# Reading the interface of a minibinder against an RloB domain protein

The starting design was a 75-residue, four-helix minibinder set against an RloB domain-containing protein from Pseudomonadota.

Target sequence: MAPRHPNRPQYRTLLLVGEGETEQAFLQHVKALYVQRGSGLRVTVRCAHGKGAGHVVDYAIRQRIHQFDQVAALLDTDAGWTAAVQKRAREKHIQVLKSEPCFEAMLLRAIGQYAGGPAKELKTRLAPLVHGDALNSLHYATHFGVDALQAGRMIESTLDDLLRLLVA

Starting binder: MSSASRRTRRFLLRLVKFLIKFLRRRGAGARDLRRLLKYVEKNPGNASKILDYLLRFFRRNPRYKREFRRELRSQ

Nothing here was made or assayed, so all structures and binding effects are predictions.

Binder helix 1 lay across the target, with F11 against target A110, I111, G112, A151 and I155. From helix 3, L51 and L55 covered the target stretch from D147 to M154. From helix 4, L72 touched target I155, while K65 and R69 paired with target D160.

## Round 1: L51A+L55Y+R69F

Binder L51 rested on target D147, Q150 and A151, and L55 on M154. R69 hydrogen-bonded to the backbone of target R153 and M154, leaned on M154, I155 and S157, and formed a salt bridge with D160.

Predicted affinity came back far down, with no reliable placement on the target. Phenylalanine can supply neither arginine's hydrogen bonds nor its charge, a plausible cause, although three simultaneous replacements left the blame unassigned.

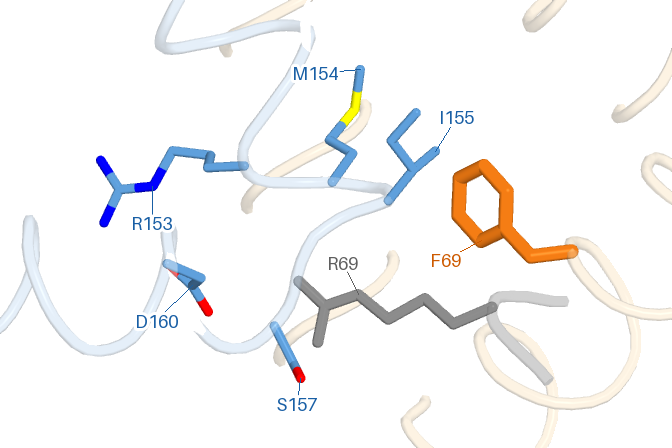
R69F beside target R153, M154, I155, S157 and D160, with the old side chain gray, the new one orange and target residues blue. Only one of the repeated predictions is pictured each time, with dashes for its possible hydrogen bonds; the description keeps to bonds found in a majority of the models.

## Round 2: A4R+F58Y

Binder A4 sat against target T142, and F58 grazed target M154. The variant showed much poorer predicted binding and could not be docked with confidence. A long arginine may not have fitted where alanine did, but the added hydroxyl at position 58 could also have been responsible.

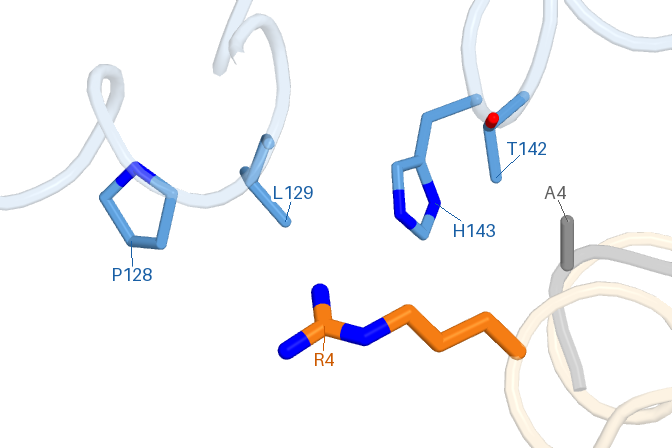
A4R with target P128, L129, T142 and H143.

## Round 3: F11M+F58K

Binder F11 filled the patch around target I111 and A151, while F58 just reached target M154. In this variant, the binder's modelled hold was far weaker, and its position was uncertain. Two aromatic rings had given way to flexible chains, one charged, so lost hydrophobic packing was a reasonable suspect at either site.

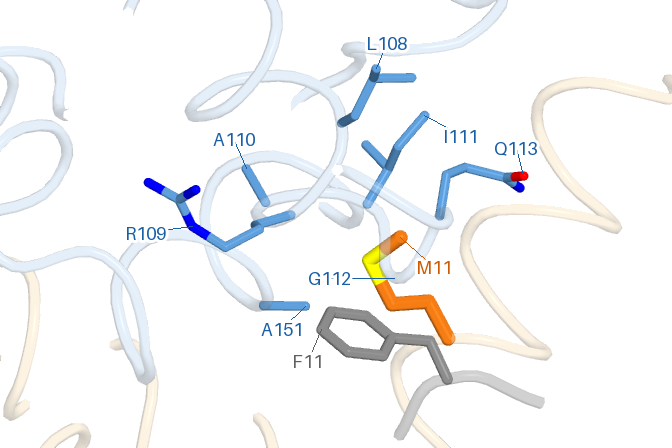
F11M, laid onto the earlier design's pose, with target L108 through Q113 and A151.

## Round 4: R7F+R14K

Binder R7 hydrogen-bonded to target H143, and R14 to the backbone of target G112. The affinity prediction went down.

F7 settled against target I111 and Q113, while K14 found no lasting partner. The new packing apparently did not repay the loss of both hydrogen bonds, though neither replacement was tested alone.

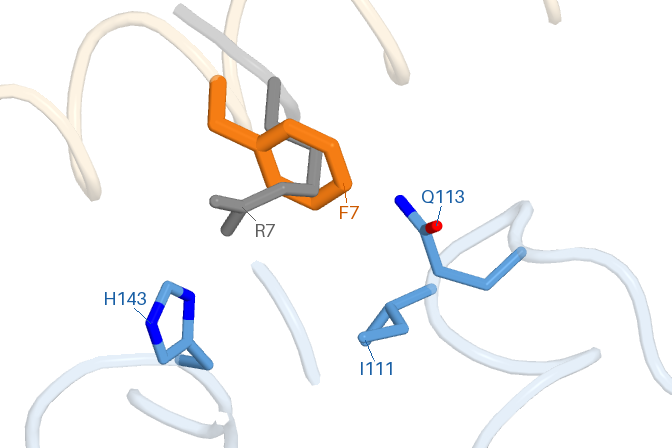
R7F with target I111, Q113 and H143.

## Round 5: R73Y

Binder R73, on helix 4, had no persistent contact with the target. The R73Y variant showed poorer computed binding.

The tyrosine lay on target R109 and hydrogen-bonded to E156 and the backbone of I155. Elsewhere, binder R69 gained a bond to that backbone but lost its salt bridge to target D160, F11 lost target A110, and binder R59 came near the like-charged target R164. The new contacts may have come at the expense of more useful ones.

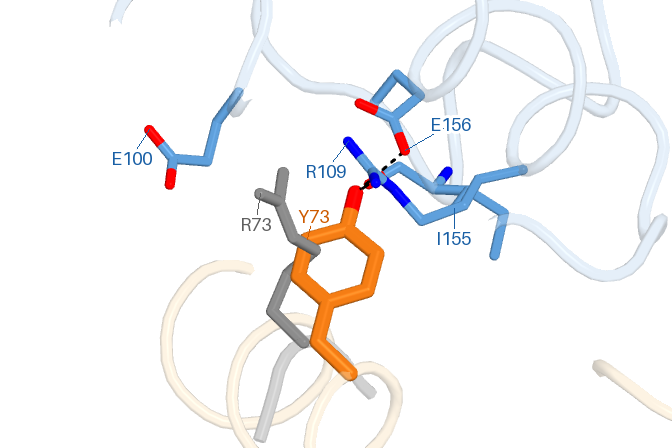
R73Y with target E100, R109, I155 and E156.

## Round 6: L12F

Binder L12 only brushed target A151. With L12F, the predicted hold was much weaker, and no trustworthy complex emerged. The larger ring may have crowded the interface or the binder's own core, but there were no contacts to confirm either explanation.

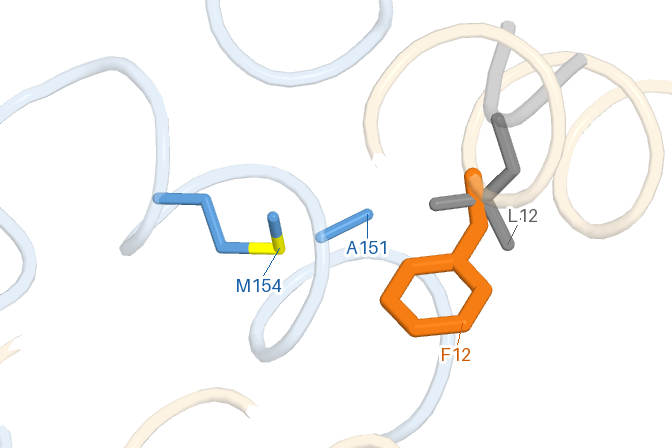
L12F with target A151 and M154.

## Round 7: R7E+Y39F+A47V

Binder R7 hydrogen-bonded to target H143, while Y39 and A47 made no regular contact with the target. Predicted affinity went up, and all three replacements entered the running best.

E7 kept a hydrogen bond to H143 despite the charge reversal, F39 stayed off the target, and V47 lightly touched target D147. These small differences did not explain the gain or single out a replacement.

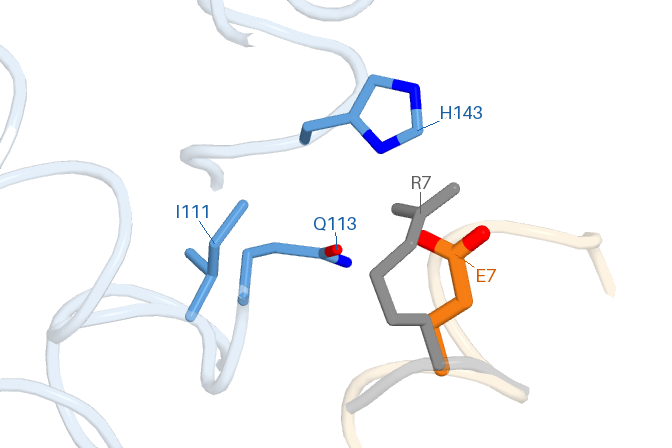
R7E with target I111, Q113 and H143.

## Round 8: L51A

Binder L51 lay over target D147, Q150 and A151. The L51A variant showed essentially unchanged predicted binding, so the running best kept its leucine.

Alanine reached only Q150, but binder T8, L15 and V47 picked up packing on target A148, M154 and D147, respectively. That may have offset both the smaller side chain and the loss of binder R14's hydrogen bond and K65's salt bridge. It also suggested that L51A alone had not caused the collapse in round 1.

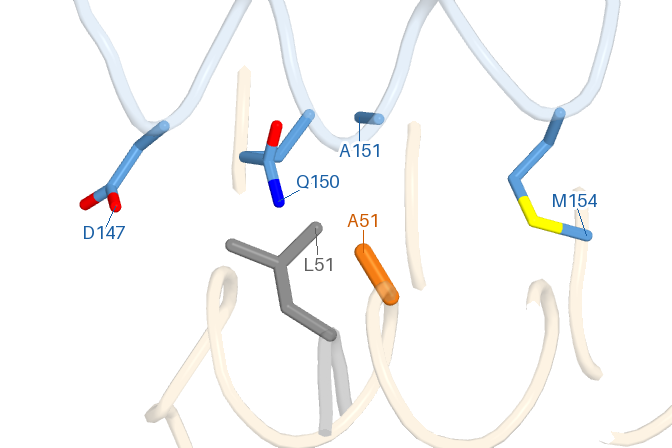
L51A with target D147, Q150, A151 and M154.

## Round 9: F11M+L12E

Binder F11 occupied its patch between target A110 and I155, and L12 now rested on target A151. The modelled hold of this variant was far weaker, with no dependable binding position.

Burying glutamate against a nonpolar surface is usually costly. F11M had also been present in round 3's large drop, but both times it had a partner, so its own effect stayed unresolved.

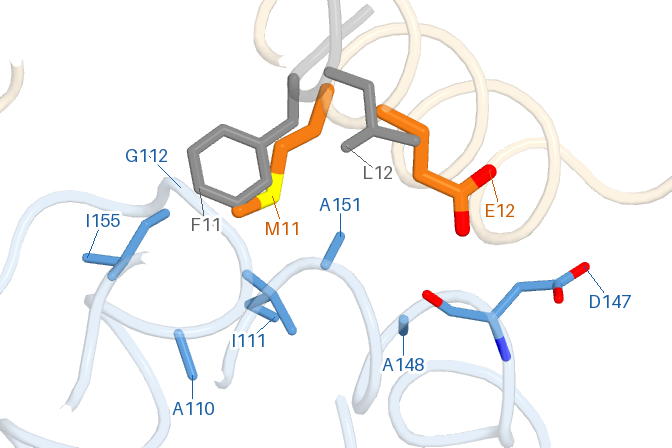
F11M+L12E with target A110, I111, G112, D147, A148, A151 and I155.

## Round 10: L54F+R69N

Binder L54 touched target M154, and R69 bonded to the backbone of target R153 and M154 while pairing with D160. Computed affinity fell sharply.

F54 still met M154, but N69 only skimmed M154 and I155. New hydrogen bonds from binder S48 and D52 to target D147 and Q150 did not rescue the design. Asparagine was probably too short, as well as uncharged, to do arginine's job. That fitted round 1, although L54F may have contributed.

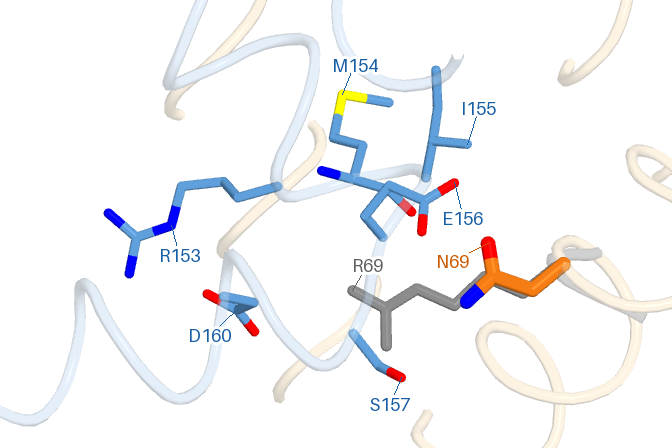
R69N with target R153 through S157 and D160.

## Round 11: A4S

Binder A4 nestled against target T142. The A4S variant showed poorer predicted binding.

Serine kept that packing and added a hydrogen bond to the T142 backbone, while binder R14 lost its bond to target G112. Round 8 had lost the same bond without a net penalty, so the contacts gave no clear explanation. Serine's weaker preference for helices was one possibility.

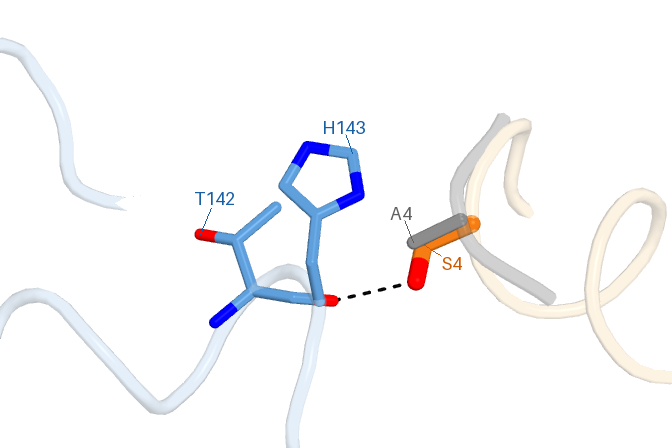
A4S with target T142 and H143.

## Round 12: F11Y

Binder F11 touched target A110, I111, G112, A151 and I155. In the F11Y variant, the predicted hold was far weaker.

Tyrosine retained I111, G112 and I155 but lost A110 and A151. Binder L12 also left A151, while S48 gained a hydrogen bond to target D147. The patch probably had neither room nor a partner for the hydroxyl. Together with the methionine variants, this pointed to a preference for a plain nonpolar ring.

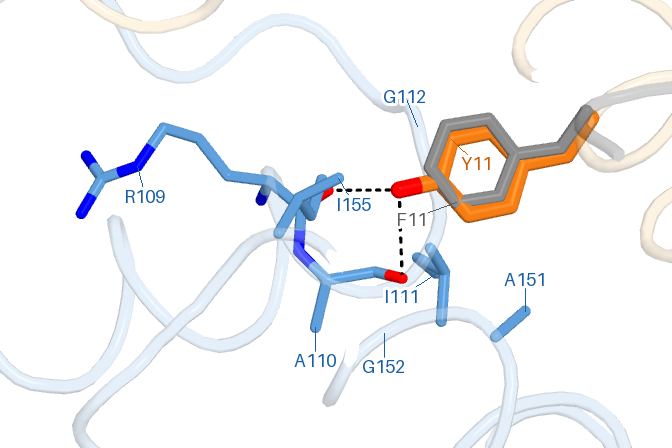
F11Y with target R109 through G112, A151, G152 and I155.

## Round 13: F68Y

Binder F68, on helix 4, made no sustained contact with the target. The affinity prediction rose, and F68Y joined the running best.

Y68 packed against target M154. Binder L15 shifted from target I155 to A151 and M154, and V47 settled on D147, while F11 lost I155 and L12 lost A151. No new hydrogen bond to the target appeared, so fuller coverage of the methionine was the likelier reason.

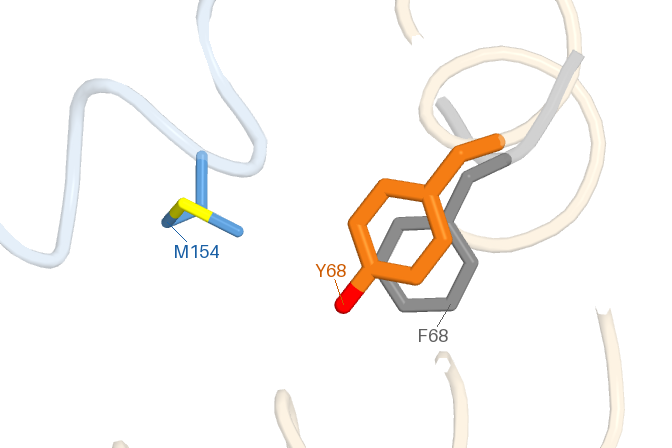
F68Y with target M154.

## Round 14: L37Q+K65A

Binder L37, on helix 2, had no stable target contact, and K65 by now only grazed target D160. The variant showed better predicted binding and became the running best.

Neither Q37 nor A65 engaged the target, and binder R59 moved near target R153 and R164, which share its charge. The contacts did not account for the improvement, but K65 was evidently dispensable in this combination.

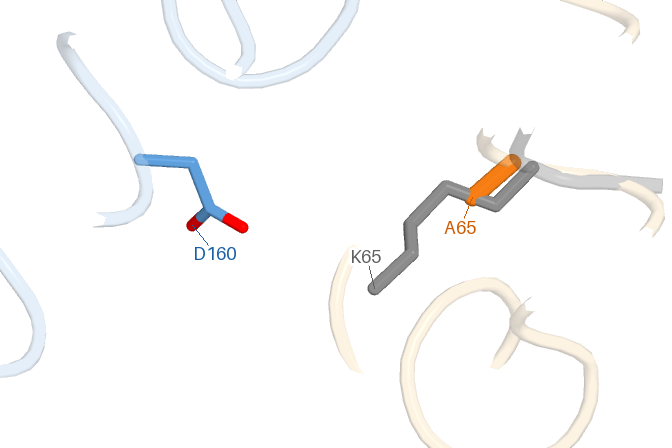
K65A with target D160.

## Round 15: R59E

Binder R59 formed a salt bridge with target D160 and lay against R164, close to the positive charges of both R164 and R153. With R59E, the modelled hold was about the same, so the arginine stayed.

E59 kept only the packing on R164. Relief from repulsion may have roughly cancelled the lost salt bridge.

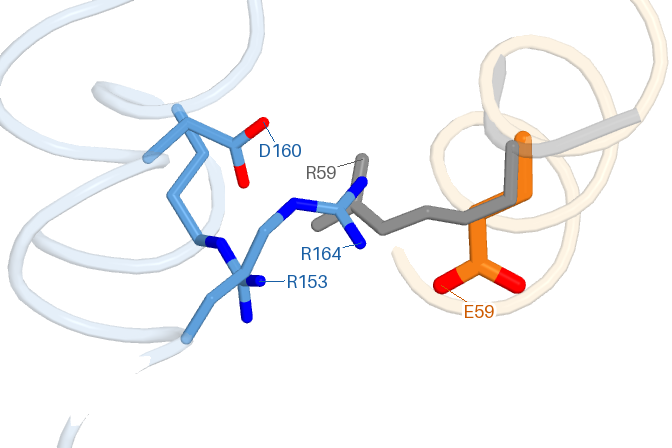
R59E with target R153, D160 and R164.

## The overall best design

The best design came from round 14 and carried R7E+L37Q+Y39F+A47V+K65A+F68Y. It was predicted to bind far better than the start, with a confidently modelled interface.

Final binder: MSSASRETRRFLLRLVKFLIKFLRRRGAGARDLRRLQKFVEKNPGNVSKILDYLLRFFRRNPRYAREYRRELRSQ

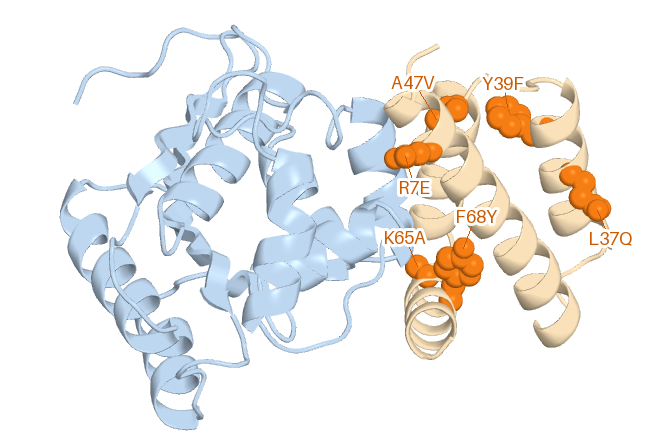
The whole final complex, with the target pale blue, the binder pale orange and side chains that differ from the start shown as orange spheres.

## What this target wants from a binder

The predictions favored two anchors. One was phenylalanine at binder position 11, on target A110, I111, G112 and A151. The other, supported only by combined replacements, was arginine at 69, reaching the backbone of target R153 and M154 and the charge of D160.

Between them, the favored design surrounded target M154 with binder L15, L54, L55, F58 and Y68, and covered target I155 with L72. Tyrosine at 68 was the only gain traced to a single replacement. Alanine at 4, leucine at 12 and arginine at 73 beat the alternatives tried, whereas position 51 tolerated alanine and 59 took either charge.

The predictions argued against a hydroxyl on the ring at 11, extra bulk at 12, and giving up the arginine at 69. They also warned against choosing a replacement just for its hydrogen bonds, since A4S and R73Y both added such bonds and both weakened predicted binding.